The target is GTP cyclohydrolase 1 from Streptococcus agalactiae serotype III.

Target sequence: MPNQEKMEKAIYQFLEALGENPDREGLKDTPKRVAKMYIEMFSGLNQDPKEQFTAVFSENHEEVVIVKDIPFYSMCEHHLVPFYGKAHIAYLPNDGRVTGLSKLARAFEVASKRPQLQERLTAQVAQALEDALAPKGIFVMIEAEHMCMTMRGIKKPGSKTITTVARGLYKDDRYERQEILSLIQKG

Starting minibinder sequence: DLVTVTINFDYDKGIYDVEVEAADDRDPKDTIKDKRTYKLPMESDDVLESKVFELIQDIFDDN

Co-folded model of the target and the binder:
Amino acid sequence: MPNQEKMEKAIYQFLEALGENPDREGLKDTPKRVAKMYIEMFSGLNQDPKEQFTAVFSENHEEVVIVKDIPFYSMCEHHLVPFYGKAHIAYLPNDGRVTGLSKLARAFEVASKRPQLQERLTAQVAQALEDALAPKGIFVMIEAEHMCMTMRGIKKPGSKTITTVARGLYKDDRYERQEILSLIQKG
Amino acid sequence: DLVTVTINFDYDKGIYDVEVEAADDRDPKDTIKDKRTYKLPMESDDVLESKVFELIQDIFDDN
């Protein structure tokens, strides 16, 4: 579990290791600010994404459910700097089992607010949806920019990474995947 | 399955590279990698997005 005091101390020591004076006016409050920010950015660390699907309804409806353009920020575990962008989550209900659209976004938020890899984040969201609803098909796409790529001086601005997980119908059927992709593009 | 597409722009050369990786999202050890280089499009993000989505489709069909 996050510990504000331990984080502040670690950040203070990090500044010392850099060769800075952590007690100078511009940095004296920095350990507190950084600790508070990281506690917020890692607020999903002790939560399970599949447990966010708390309201499952049974409806006689077999059309795709999609939430697109979910904005997010996550932290790349390689350097603890952000990657950020948009996520799209779609599933085809099985036996009419559906959940609220806000629950899809909440599950994604929980999975994203921890040290992550974009590939793993994409797969974990798909797995959480599978575990919660057992849909006939799952499609999860994340489009993101990575600050570890843009911060290193010679990196090209605008570079983007797109990860896509497809399971069931959306793994097996190009036409059904195209329907999802078309919905993402039209928005 | 898991498909990863990384687009890297090089404005000095007027090109962009598209790197592609395909893996089993439950066991990502089975990774296929490919790289394509293109001249920068005239100005349309929609055309680039369509090219990338078609590539994603082709990769899923091949794996």

All structures and effects described here are computed, not measured by experiment.

Variant V5Y+E49D is predicted to be a compromised binder. In the starting design, binder Val5 pairs its strand backbone with target Ile162, while binder Glu49, on the helix, rests against target Gln185 near the like-charged Glu143. The variant cannot be placed reliably, so crowding by the tyrosine is only a possible cause. The starting design remains the parent sequence.

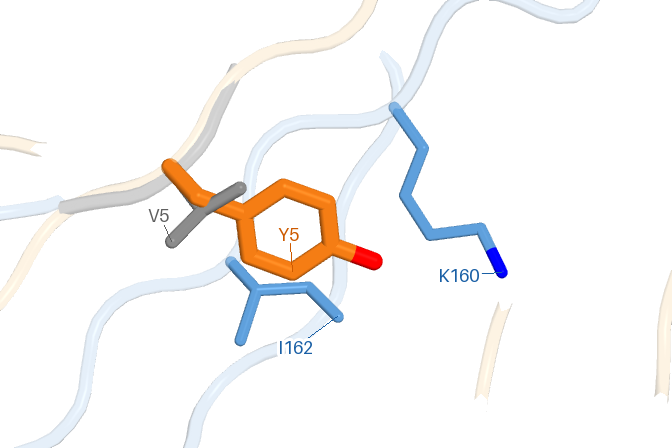
V5Y beside target Lys160 and Ile162, with the old side chain gray, the new one orange and target residues blue. These views use one predicted model apiece and draw its polar contacts as dashes; the text goes by what most predictions agree on, which may be fewer bonds.

Given R26A+E54Q, the variant is expected to fall short of the parent sequence. Alanine removes a like-charge pairing between the binder's loop and target Arg167, but also the packing there. On the binder's helix, Gln54 gives up the salt bridge to target Arg174. Either loss could contribute, and neither substitution is kept.

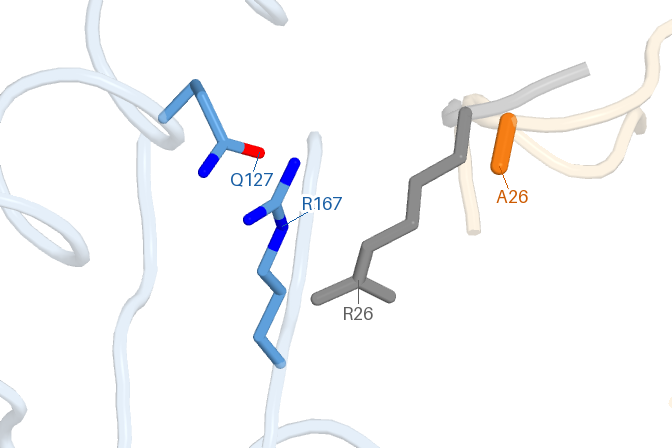
R26A with target Gln127 and Arg167.

The predicted effect of E54Y+Q57M on affinity is detrimental. Binder Tyr54 finds no lasting contact to replace the salt bridge. Binder Met57 still lies against the target helix, but cannot make glutamine's side-chain hydrogen bonds to Arg177, Gln178 and the Arg174 backbone. This patch may need polar partners as well as packing.

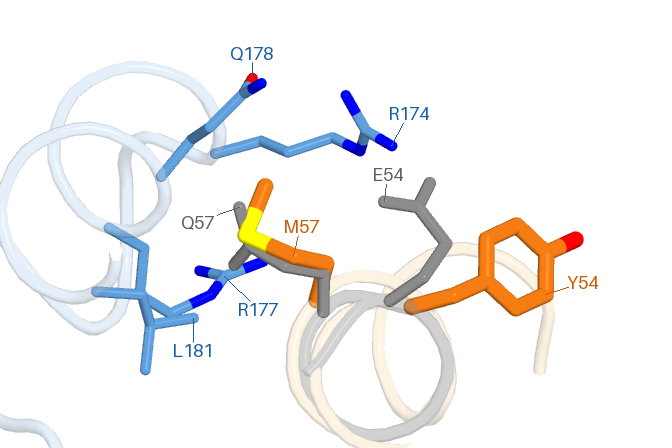
E54Y+Q57M facing target Arg174, Arg177, Gln178 and Leu181.

In the modelled complex, E54G+F60I is an affinity-neutral change and is not retained. Binder Gly54 loses the bridge to target Arg174. Binder Phe60 touches target Thr164, Ala166 and Arg177, whereas the smaller isoleucine keeps only Arg177. Binder Ile56 takes up the Thr164 contact, which may compensate.

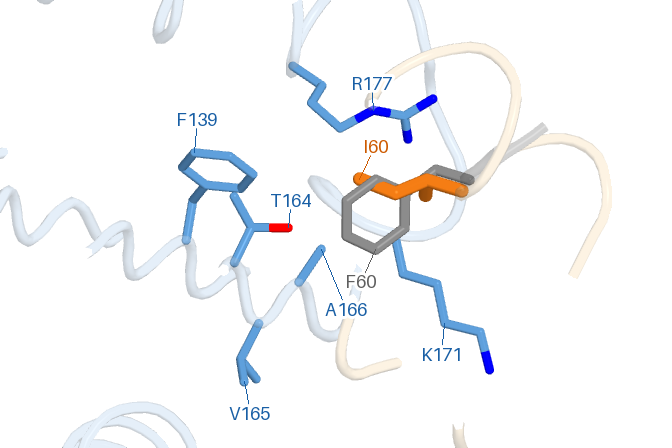
F60I among target Thr164, Ala166, Lys171 and Arg177.

Given D1S+F60I, predicted binding rises sharply. Binder Ser1 keeps the backbone hydrogen bond to target Ala166 but loses aspartate's salt bridge to target Lys171, while binder Ile60 and Ile56 divide the helix contacts as before. These contacts do not explain so large a gain, and neither substitution is tested alone. This variant becomes the parent sequence.

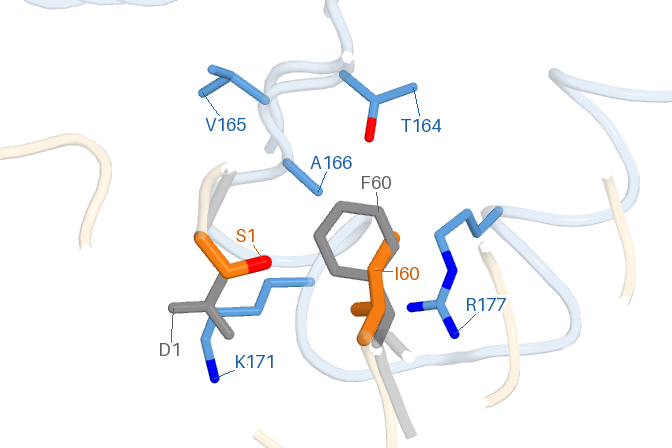
D1S+F60I with target Thr164, Ala166, Lys171 and Arg177.

Variant T4W+D58W behaves as a compromised binder in the predictions. On the binder's strand, Trp4 adds packing against target Glu119 to the existing Thr163 contact. On its helix, Trp58 only grazes target Arg174, and the salt bridges from binder positions 58 and 54 both disappear. The added bulk probably fails to repay the lost charge pairing.

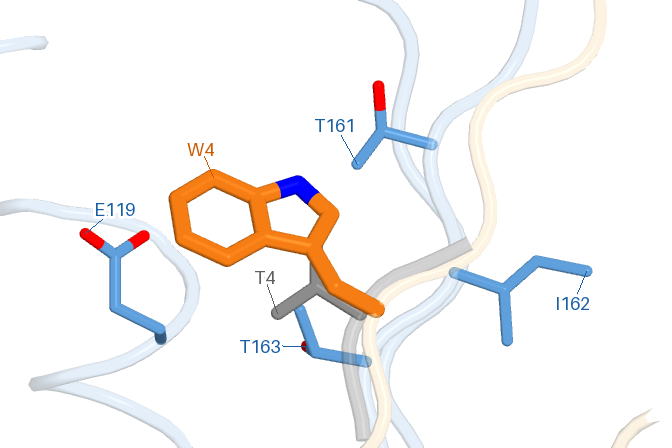
T4W near target Glu119 and Thr163.

With S1N+L2K, the variant is expected to fall far short of the parent sequence. Binder Asn1 loses the backbone bond to target Ala166. Binder Leu2 lies against target Glu119 and Val165, but the lysine only brushes target Gly158, and binder Phe9 leaves that target loop. This suggests that the whole strand is displaced.

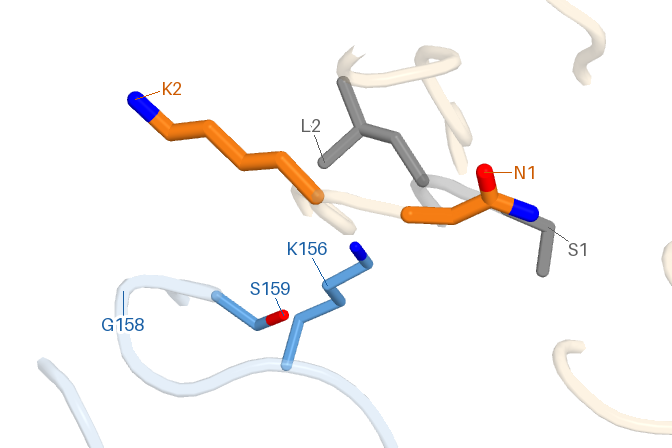
S1N+L2K near target Lys156, Gly158 and Ser159, with the old binder laid onto the new pose.

The computed effect of I7M+I56E on affinity is strongly detrimental. In the parent sequence, Ile7 pairs with the backbone of target Lys160 and Ile56 covers target Thr164. No dependable complex emerges for the variant. Burying a glutamate where the binder's helix meets the target strand could be costly, though the methionine may also contribute.

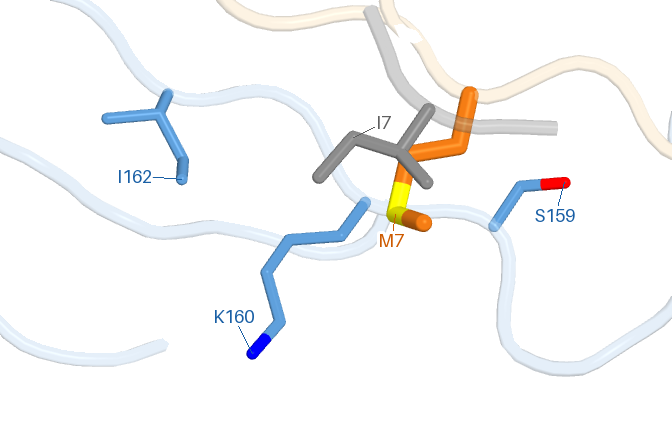
I7M laid onto the parent pose, beside target Ser159, Lys160 and Ile162.

V5P+N63Y is predicted to be a strongly affinity-reducing change. Binder Val5 shares backbone hydrogen bonding with target Ile162, whereas the binder's terminal Asn63 hardly reaches target Lys171. The variant's placement is uncertain, but proline lacks an amide hydrogen and fits poorly mid-strand, making disrupted pairing a plausible cause.

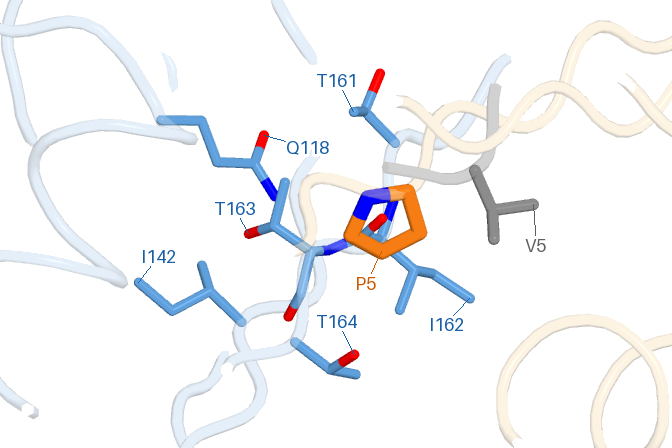
V5P laid onto the parent pose, along target Thr161 to Thr164.

Given S1D+Q57E, predicted binding drops steeply. Binder Asp1 touches target Lys171 again, without its earlier salt bridge. Binder Glu57 forms salt bridges to target Arg174 and Arg177, but loses glutamine's contacts with Gln178 and Leu181, and binder Glu54 loses its own bridge. Another carboxylate on this acidic helix may simply compete for the same arginines.

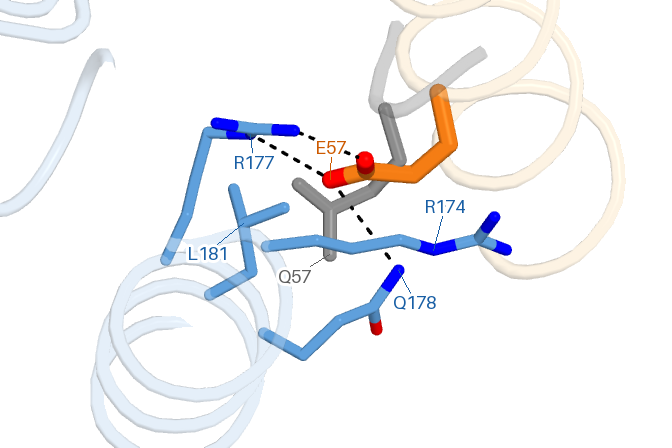
Q57E facing target Arg174, Arg177, Gln178 and Leu181.

Variant S1L+F9P is modelled as an improved binder. Binder Leu1 keeps the backbone bond to target Ala166 and, together with binder Ile60, packs against target Lys171, whose long aliphatic stem suits nonpolar neighbours. At the strand's other end, binder Pro9 adds target Lys156 to the Gly158 and Ser159 contacts. Binder Asn8 and Tyr11 gain hydrogen bonds to that loop's backbone, perhaps because proline shapes the turn. Both substitutions are carried forward.

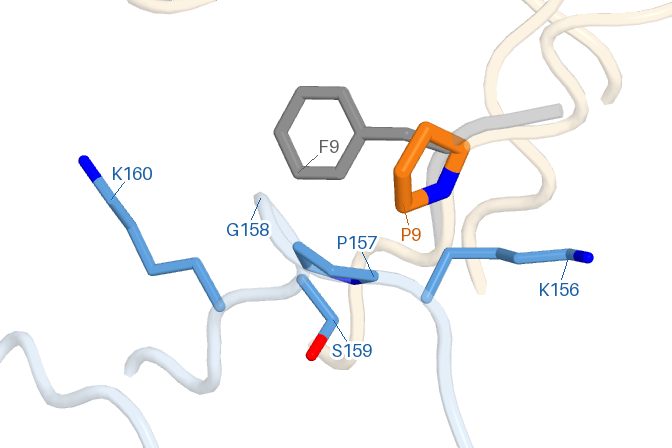
F9P beside target Lys156 to Lys160.

Given D30P+E54G, the variant is expected to surpass the parent sequence in binding the target. Binder position 30 has no stable target contact before or after, and Gly54 gives up the bridge to target Arg174. Binder Asn8 trades its bond to target Lys156 for bonds to Lys155 and Ser159. Contacts at the substituted sites do not explain the gain, although proline might stiffen the binder's loop. This variant becomes the parent sequence.

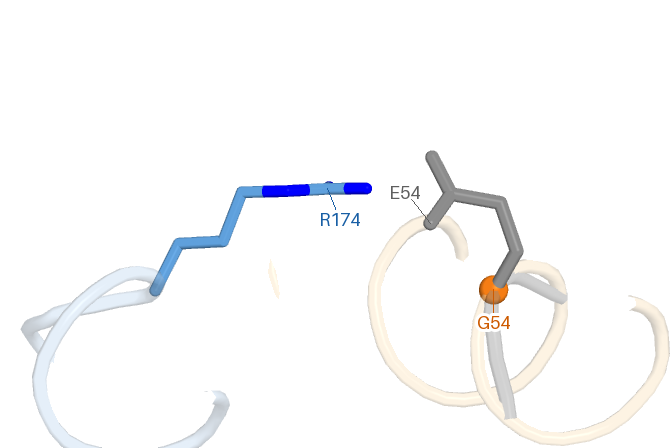
E54G opposite target Arg174.

No effect on affinity is expected from T4S+N63D. Binder Ser4 lacks threonine's methyl group and loosens the contact with target Thr163, while binder Asp63 gains a salt bridge to target Lys171. The two may offset each other or both matter little, and the parent sequence stands.

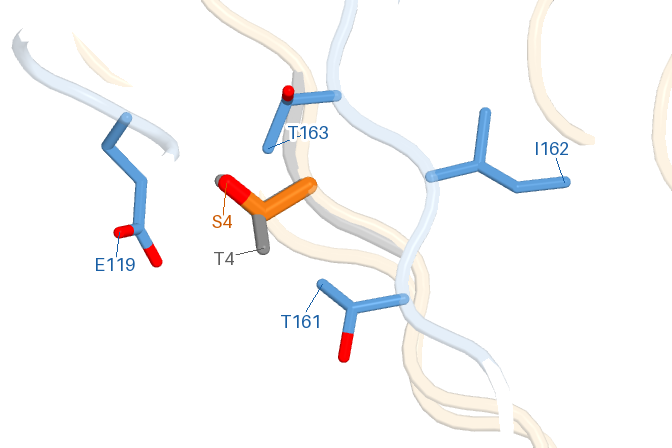
T4S near target Glu119, Ile162 and Thr163.

For the modelled complex, V52A+Q57S is an affinity-neutral change and is not kept. Binder position 52 only skims target Ile162 with either side chain. Binder Ser57 loses glutamine's packing but still hydrogen-bonds to target Arg177, suggesting that a small, uncharged polar residue can suffice here.

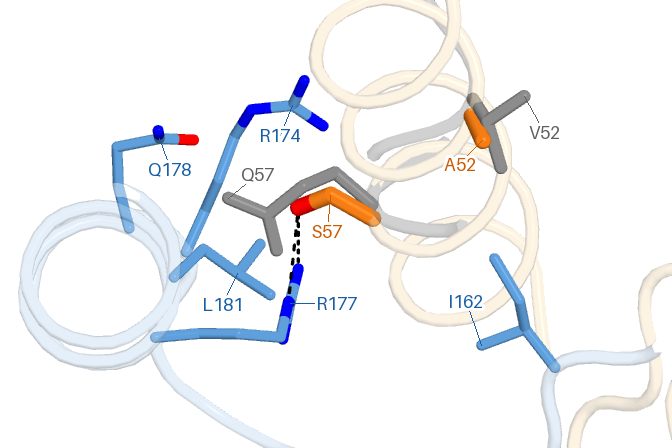
V52A+Q57S with target Ile162, Arg174, Arg177, Gln178 and Leu181.

With L1V+V3Y, computed binding drops sharply. Binder Tyr3 keeps its backbone bond to target Thr164 and adds packing, but binder Val1 loses both target Ala166 and Lys171. Binder Leu2 and Asp25 also leave target Val165. The bulky ring, the shorter branched valine or both may lift this end of the strand.

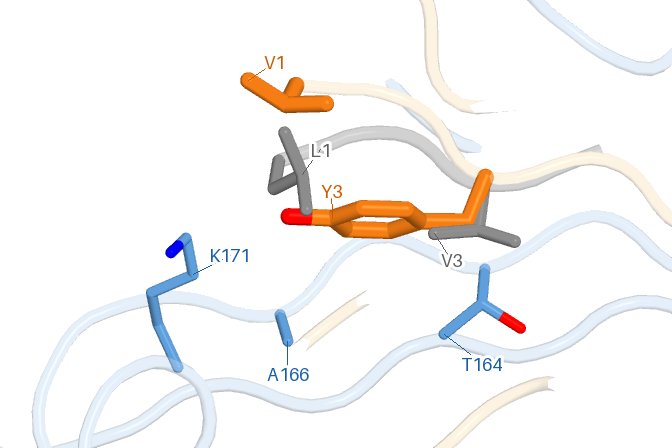
L1V+V3Y beside target Thr164, Ala166 and Lys171.

Variant T6Y+R26Q is predicted to bind about as well as the parent sequence, which stays in place. Binder Tyr6 reaches further than threonine, hydrogen-bonding to target Glu119 and resting on Thr161. Binder Gln26 still touches target Arg167 without the charge repulsion, but forfeits a salt bridge to target Glu130. The gains and losses appear to balance.

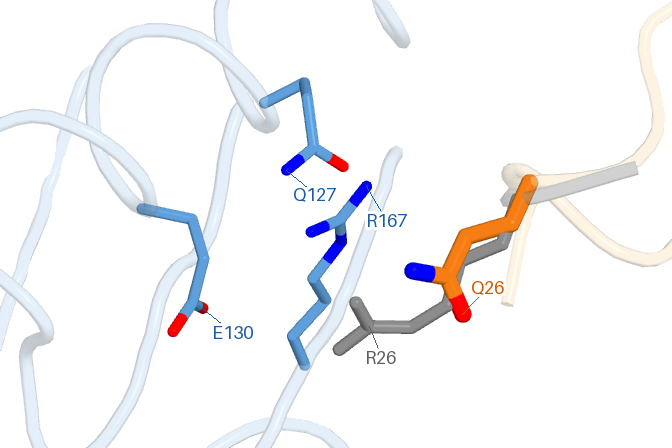
R26Q with target Gln127, Glu130 and Arg167.

Given N8Y+Q57N, the variant is expected to equal the parent sequence and is not adopted. Binder Tyr8 exchanges hydrogen bonds to target Lys155 and Ser159 for packing against Met149. Binder Asn57 no longer reaches target Leu181 but keeps hydrogen bonds to Arg177 and Gln178, again consistent with a preference for neutral polar groups.

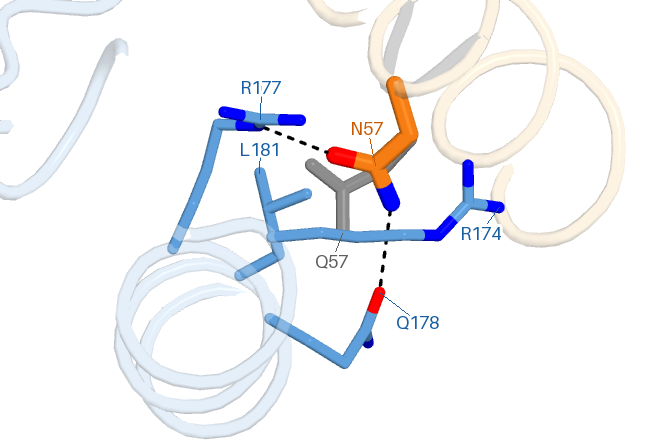
Q57N facing target Arg174, Arg177, Gln178 and Leu181.

The predicted effect of L2K+F53L on affinity is detrimental. Binder Lys2 keeps leucine's contacts with target Glu119 and Val165 but gains no salt bridge. Binder Leu53 still meets target Met141, Leu181 and Gln185 but loses Ile184. Poorer filling of this hydrophobic patch, or a charge beside target Val165, could account for the decline.

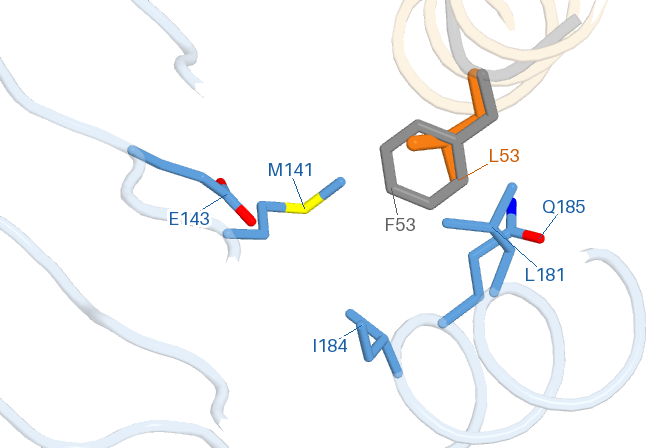
F53L among target Met141, Leu181, Ile184 and Gln185.

The best design overall carries D1L+F9P+D30P+E54G+F60I relative to the start. It is predicted to bind far better than the starting design, and its interface is modelled with confidence.

Final sequence: LLVTVTINPDYDKGIYDVEVEAADDRDPKPTIKDKRTYKLPMESDDVLESKVFGLIQDIIDDN

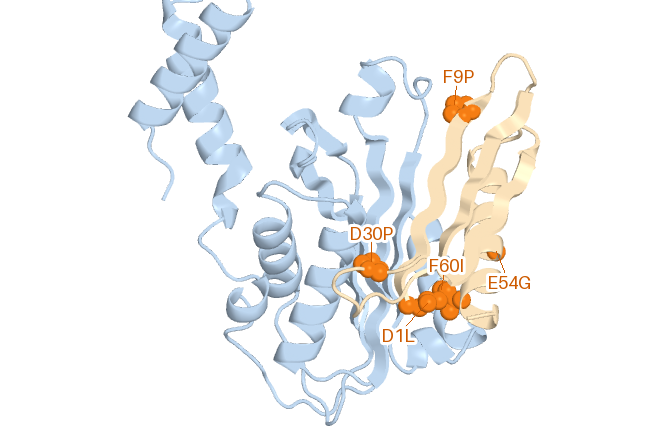
The final complex, with the target pale blue, the binder pale orange and side chains that differ from the start as orange spheres.

The predictions favor a binder strand whose positions 1, 3, 5 and 7 pair backbone to backbone with target Ala166, Thr164, Ile162 and Lys160. The preferred strand has leucines at 1 and 2 and branched aliphatic residues at 3, 5 and 7, with Pro9 and its neighbours meeting the target loop from Lys155 to Ser159.

On the binder's helix, they favor Phe53 against the target's hydrophobic patch, nonpolar residues at 56 and 60, and an uncharged hydrogen-bonding residue at 57 (glutamine, asparagine or serine). Binder Asp58 and Asp61 pair with target Arg174, and Asp61 also with Arg177, while the acid at binder position 54 is dispensable.

The disfavored variants carry proline or tyrosine at 5, tyrosine at 3, lysine at 2, aspartate, asparagine or valine at 1, glutamate at 56 or 57, methionine at 57, leucine at 53, or tryptophans at 4 and 58. Because every substitution is tested as part of a pair, these single-position preferences remain inferences.